The nanobody in this study covered a patch of β-strands and adjoining loops on a bacterial protein annotated as a phage ABA sandwich domain-containing protein. The surface mixed aromatic and aliphatic side chains with charged ones. All structures and binding effects described here were predicted by computation, and none was measured.

Target sequence: MISPVLPIVSESMAESLKKLGFSDMTPFCYRDGVLTEFKEDLLLAPSLQEVQAWIGRRKRLDVLVYREVFFNEVGKFYAVIINRKDGMMRETAKCPTYNLALETGLKVAINFLGKKKRRRKR

Starting nanobody: QVQLVESGGGSVQAGGSLRLSCAASGYIGNFFLVGWFRQAPGKEREGVAALRTRLGNQYYADSVKGRFTVSLDNAKNTVYLQMNSLKPEDTALYYCAAFKLPGSVLDRPERYDYWGQGTQVTVSA

Here is the predicted structure of the unmutated complex.
């Protein structure tokens, strides 16, 4: 039984990351849509945190999560995506949890990179 | 040089309504947040309402919830504060303010980089 401590990307997100060149070692993989422990030649299944680090390091996109504090009330979370190449910023809708905000922000970043890669045919 | 200019202040009897405007000289969508503050005589400046310019989220102090509404008209590059059911306690100098960079704490005046000159609202009993 697989019970990861950190939230793992969906198989769809893992496939998108593979197309973008993600190859860092991960403790988990997908086999036919099922999450399993690492094995060579399976689809790598990083945690959200591993993707965040990789995107920042390799793609120069910072995905940051903030928790709102407003009128002394602690609010929901949101993510900001900063493109370090040109300073452009995107923000997500509010999310009830840190991990949902991070996942949402990473989806925005991955989608942006997928559009750029498709245009360049790389 | 972005400037913020408030208008729409005035005198009104309790129970009345006023609509304040905050016009920006630059594209208002470049701000992360636009907020309304007020300062009554002898009191500290306090947050009233705020608006995420790109996402549209609205934030209100408890004292004005249900009575005040913040909104954005992108075509006019203007944020509005609709004030209904006004009370004498709402009498204050009202400021519009903004900042560009995201952050966690959104209601402290020290967070805001750009300020208008203020517009007076006076509510008589």

Residues were numbered sequentially along each chain, without an antibody numbering scheme. Each design was built on and compared with the reference, the best design up to that point, which was initially the starting nanobody.

The first substitution was Ser104Trp in the binder's CDR3. The serine had hydrogen-bonded to the backbone of target Arg67, while its own backbone paired with target Val69. The design was predicted to bind worse. No reliable binding arrangement emerged, perhaps because an indole could not fit where the two backbones met.

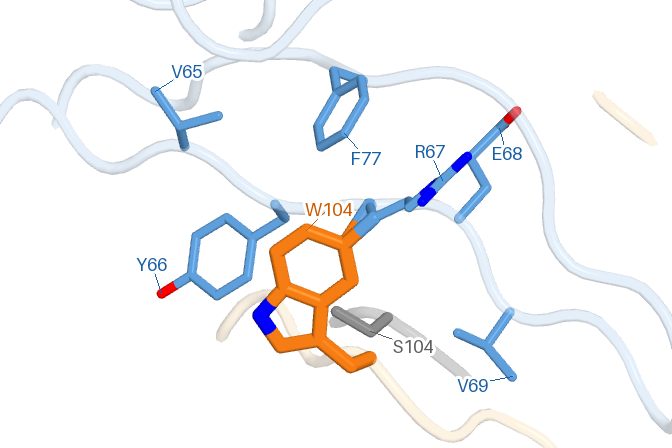
Ser104Trp near target Arg67, Glu68 and Val69, with the old side chain gray, the new one orange and target residues blue. Each close-up shows one of several predicted models, with close polar atoms joined by dashes; the text goes by what most predictions agree on, which may be fewer bonds.

Tyr59Lys replaced a CDR2 tyrosine that hydrogen-bonded to target Glu68 and lay against both Glu68 and Phe70. It was computed to be unfavorable, and the nanobody's placement became uncertain. Lysine could in principle pair with the glutamate, but that apparently did not make up for the ring and its hydroxyl.

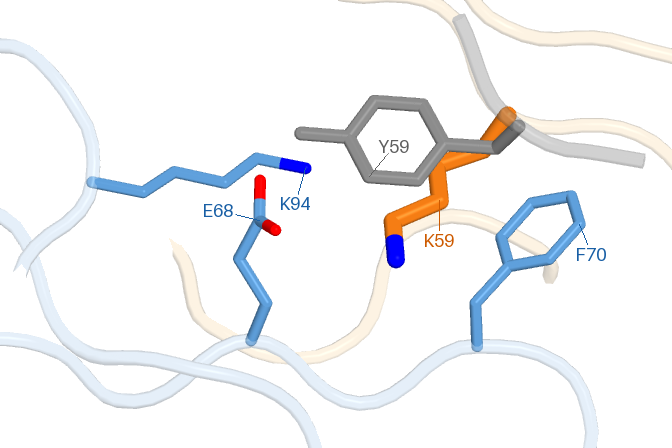
Tyr59Lys with target Glu68, Phe70 and Lys94.

Pro102Lys altered a CDR3 residue nestled among target Tyr66, Tyr78, Val80 and Met89. This was predicted to impair binding and gave no dependable model of the complex. A long, charged side chain probably suited this hydrophobic patch less than the compact, rigid proline did.

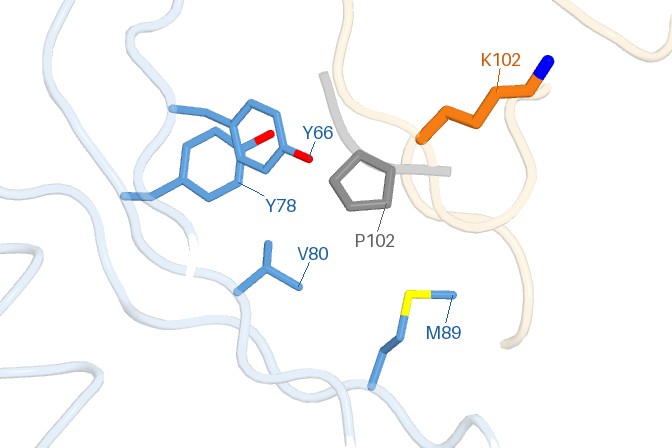
Pro102Lys overlaid on the reference pose, with target Tyr66, Tyr78, Val80 and Met89.

Ser104Lys returned to the serine that bonded to the backbones of target Arg67 and Val69. The design was predicted to bind worse, with no well-defined pose. Lysine is flexible, but like tryptophan it is much larger than serine and lacks its short-reaching hydroxyl.

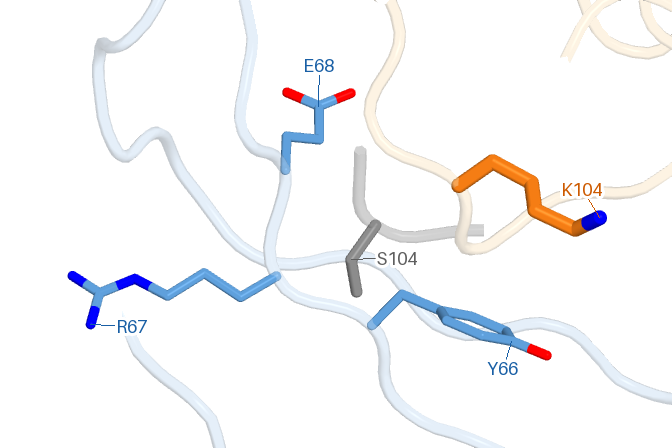
Ser104Lys overlaid on the reference pose, with target Tyr66, Arg67 and Glu68.

In CDR1, Phe32Val removed a ring that rested on target Tyr78 and Glu91. The substitution was computed to be unfavorable. The complex could not be modelled with confidence, plausibly because valine was too short to fill the same space.

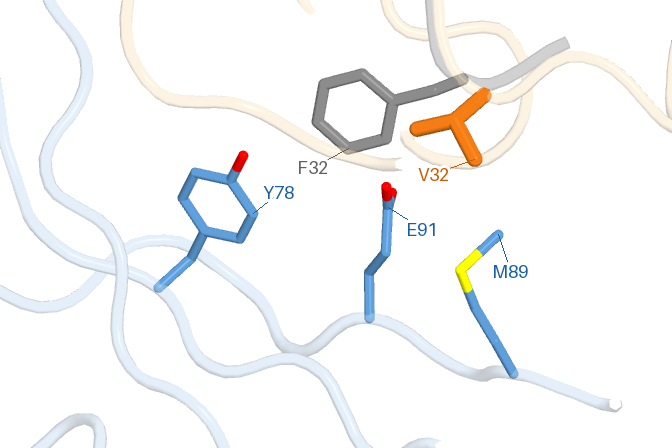
Phe32Val with target Tyr78, Met89 and Glu91.

Leu101Thr, Ser104Ala and Asp107Ser were made together in CDR3. Leu101 had only grazed target Met89, Ser104 had bonded to the target strand, and Asp107 had contacted target Phe70 and Phe71, hydrogen-bonding to the latter's backbone. The combination was predicted to impair binding and left the pose unresolved. Losing the Ser104 hydroxyl may have contributed, but the effects could not be separated.

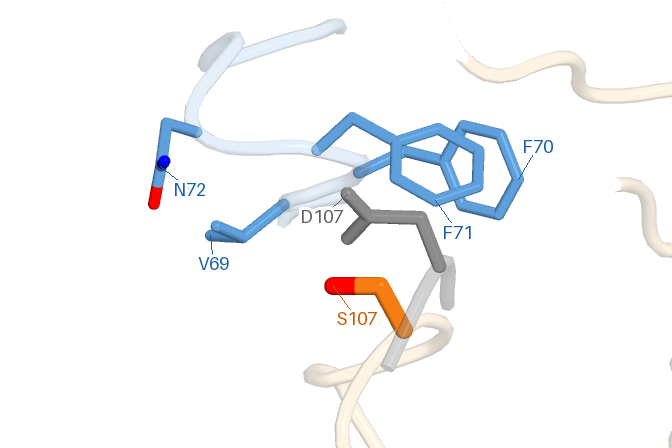
Asp107Ser with target Val69, Phe70, Phe71 and Asn72.

Ser104Tyr put a phenol in place of the serine bonded to target Arg67 and Val69. It was computed to be unfavorable, again without a trustworthy pose. Tyrosine carries its hydroxyl at the far end of a ring, so the site seemed to need small size and not merely a hydrogen-bond donor.

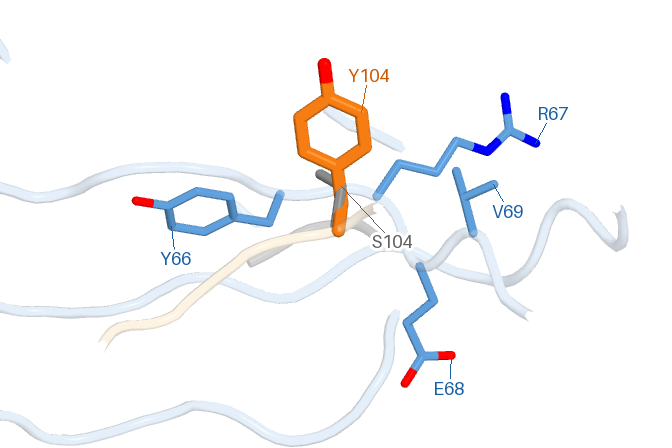
Ser104Tyr with target Tyr66, Arg67, Glu68 and Val69.

Leu101Tyr enlarged the CDR3 residue that brushed target Met89. Predicted binding was essentially unchanged, and the starting nanobody remained the reference. The tyrosine did settle against Met89, which suggested that extra contact there was worth little.

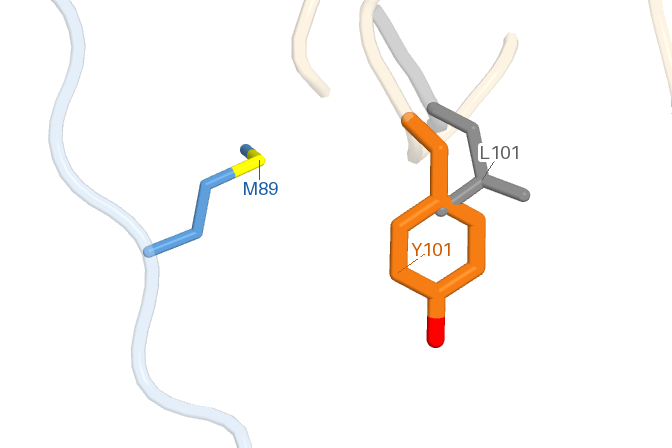
Leu101Tyr with target Met89.

Asn57Asp introduced a negative charge at a CDR2 position lying against target Lys94. The design was predicted to bind better and became the reference. Asp57 kept that contact, and attraction to the lysine may have outweighed repulsion from nearby target Glu68. Binder Arg52 also exchanged its salt bridge to target Glu91 for a hydrogen bond to the backbone of Thr92.

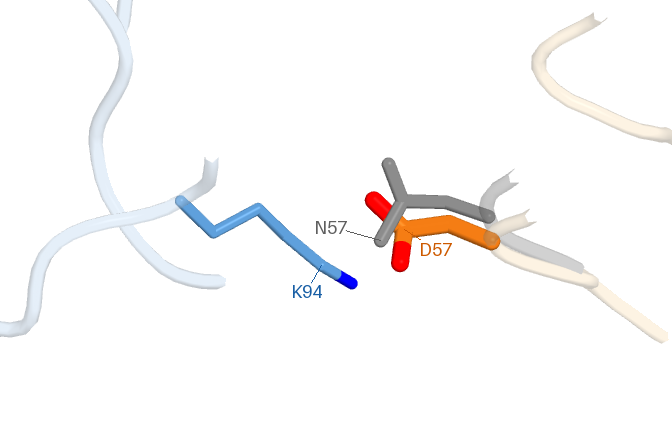
Asn57Asp with target Lys94.

The next design combined Thr53Val and Leu55Tyr in CDR2 with Asp107Met in CDR3. Thr53 had no stable target contact, Leu55 lightly touched target Glu91, Thr92 and Ala93, and Asp107 sat against Phe70 and Phe71, bonding to the Phe71 backbone. The set was predicted to improve binding, and all three were carried forward.

Tyr55 lay along target residues 91 to 93 and hydrogen-bonded to the Glu91 backbone. Met107 gave up the aspartate's hydrogen bond but offered both phenylalanines a nonpolar partner, while Val53 still made no steady contact. Elsewhere, binder Leu33 reached target Phe70, binder Tyr59 bonded to Lys94, and binder Arg54 approached the like-charged Arg90. Better packing was a plausible explanation, though no single substitution could be credited.

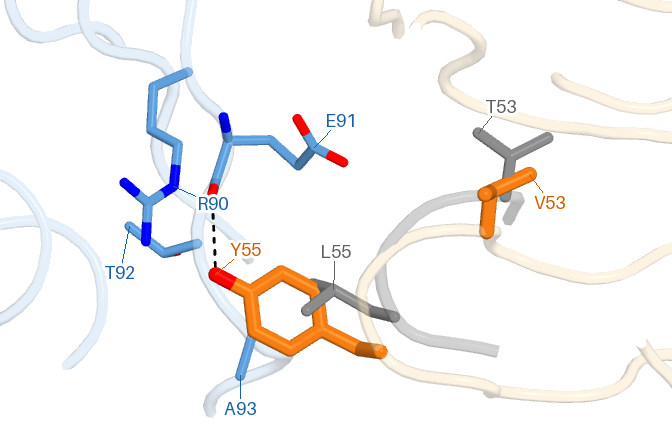
Leu55Tyr and Thr53Val with target Arg90, Glu91, Thr92 and Ala93.

Arg111Glu reversed the charge of a CDR3 residue with no lasting target contact. It was computed to be unfavorable. Glu111 made no steady contact either, but binder Tyr59 lost its bond to target Lys94, Pro102 left Tyr78, and Leu106 left Phe70. The effect was presumably indirect, perhaps through loop shape or overall charge.

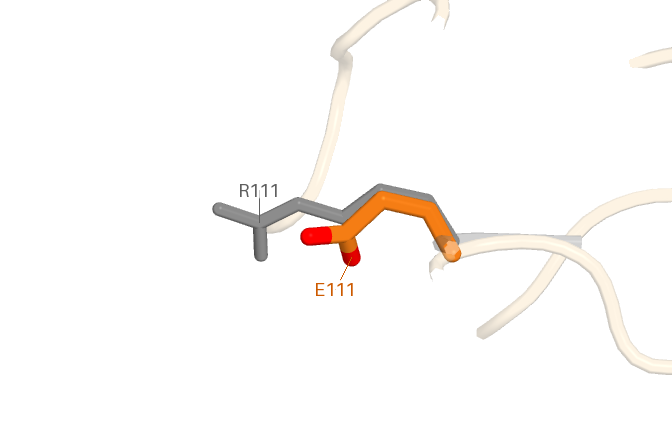
Arg111Glu, with no target residue near enough to draw.

Arg52Gly removed the CDR2 side chain that hydrogen-bonded to the backbone of target Thr92. The design was predicted to bind far worse, and no credible pose was found. Besides losing that bond, glycine probably left a gap and removed a positive charge near target Glu68 and Glu91.

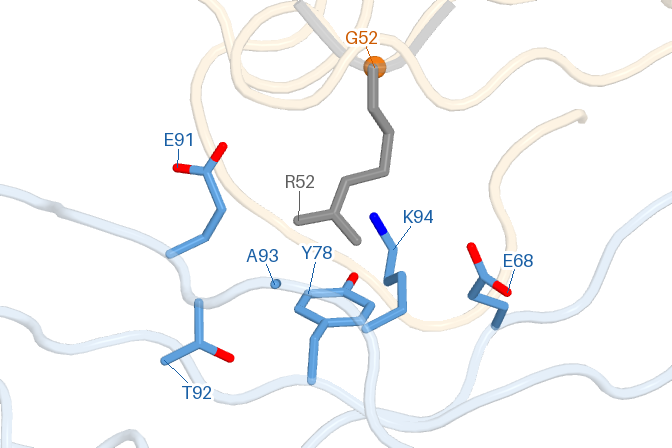
Arg52Gly with target Glu68, Tyr78, Glu91 and Thr92.

Arg52Glu was then combined with Leu101Trp and Ser104Asn. In the reference, Arg52 bonded to target Thr92, Leu101 rested on Met89, and Ser104 bonded to Arg67 and Val69. The trio was predicted to impair binding severely, leaving the nanobody without a clear placement. A carboxylate near two target glutamates was one suspect and crowding at position 104 another, but neither was isolated.

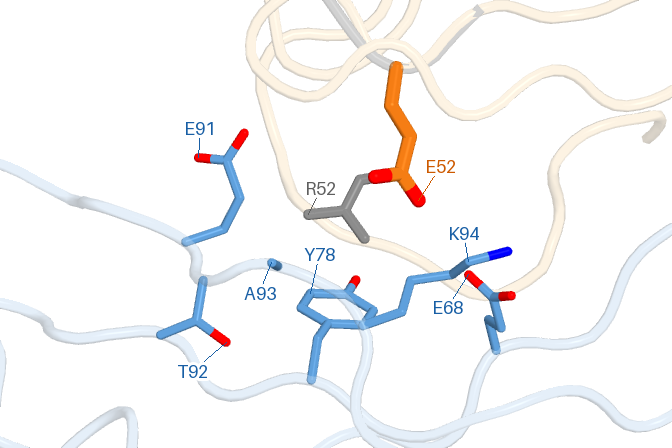
Arg52Glu overlaid on the reference pose, with target Glu68, Tyr78, Glu91 and Thr92.

Phe99Arg changed a CDR3 residue that had no consistent contact with the target. It was computed to be favorable, and this design became the reference. Arg99 made no steady contact itself, but binder Arg52 formed a salt bridge with target Glu68, and Leu106 packed against the same glutamate. Binder Leu33 and Met107 lost touch with Phe70, and Leu101 with Met89. These mixed shifts did not clearly explain the gain.

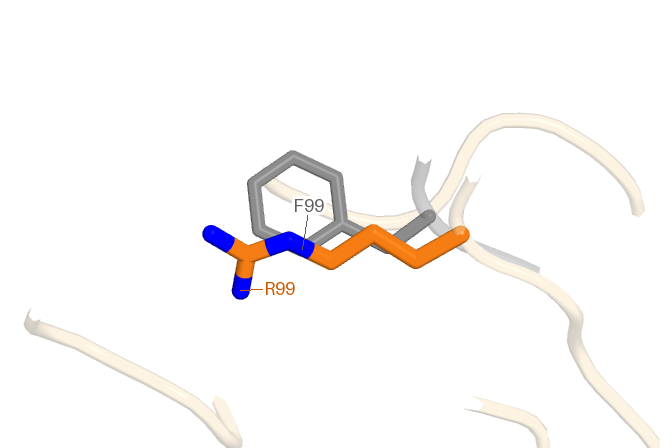
Phe99Arg, with no target residue within drawing range.

Tyr59Ile replaced the CDR2 ring that hydrogen-bonded to target Glu68 and packed against Glu68 and Phe70. The design was predicted to bind much worse and yielded no convincing complex. Taken with the lysine result, this suggested that neither hydrophobicity nor positive charge alone could stand in for tyrosine.

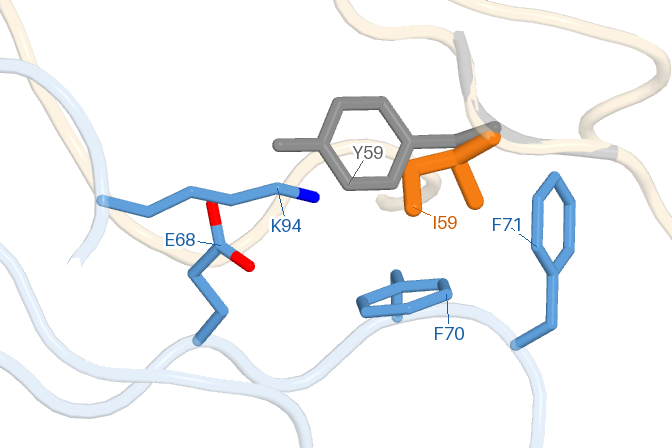
Tyr59Ile overlaid on the reference pose, with target Glu68, Phe70, Phe71 and Lys94.

Arg54Met neutralized a CDR2 residue that formed a salt bridge with target Glu91 while lying against the like-charged Arg90. It was predicted to impair binding and was not kept. Met54 only packed on Glu91, although binder Arg52 gained a salt bridge to that glutamate. The Arg54 ion pair was apparently worth more than relief from repulsion.

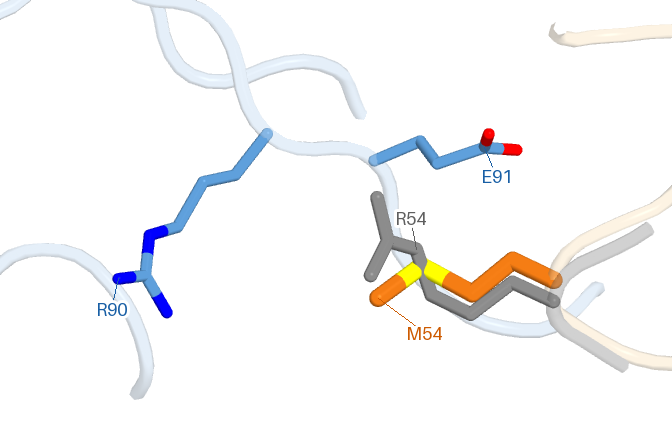
Arg54Met with target Arg90 and Glu91.

The best design overall carried Thr53Val, Leu55Tyr, Asn57Asp, Phe99Arg and Asp107Met. It was predicted to bind far better than the starting nanobody, though its interface was modelled with only moderate confidence.

Final nanobody: QVQLVESGGGSVQAGGSLRLSCAASGYIGNFFLVGWFRQAPGKEREGVAALRVRYGDQYYADSVKGRFTVSLDNAKNTVYLQMNSLKPEDTALYYCAARKLPGSVLMRPERYDYWGQGTQVTVSA

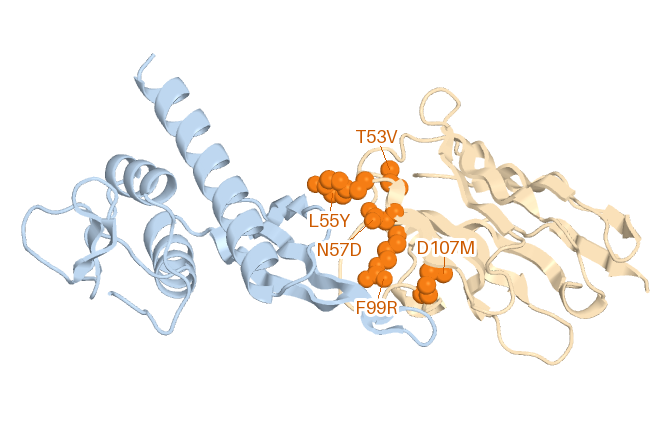
The final complex, with the target pale blue, the binder pale orange and side chains that differ from the start shown as orange spheres.

The predictions favored a binder whose CDR3 paired with the target backbone at Val69 through positions 104 and 106, with a small serine at 104 bonding to Arg67. They favored nonpolar packing by binder Pro102 on target Tyr78, Val80 and Met89, by Phe32 on Tyr78 and Glu91, and by Tyr59 on Phe70, with that tyrosine also bonding to Glu68. Charges were best matched locally: in the final model, binder Arg52, Arg54 and Asp57 formed salt bridges with target Glu68, Glu91 and Lys94, respectively. Tyrosine at 55 and methionine at 107, beside target Phe71, were supported only as part of a group. Arginine was preferred at binder positions 99 and 111 despite making no steady contact, while 101 tolerated leucine or tyrosine. The changes to avoid, by these predictions, were bulk at 104, lysine at 102, a smaller side chain at 32, and loss of Tyr59, Arg52 or Arg54.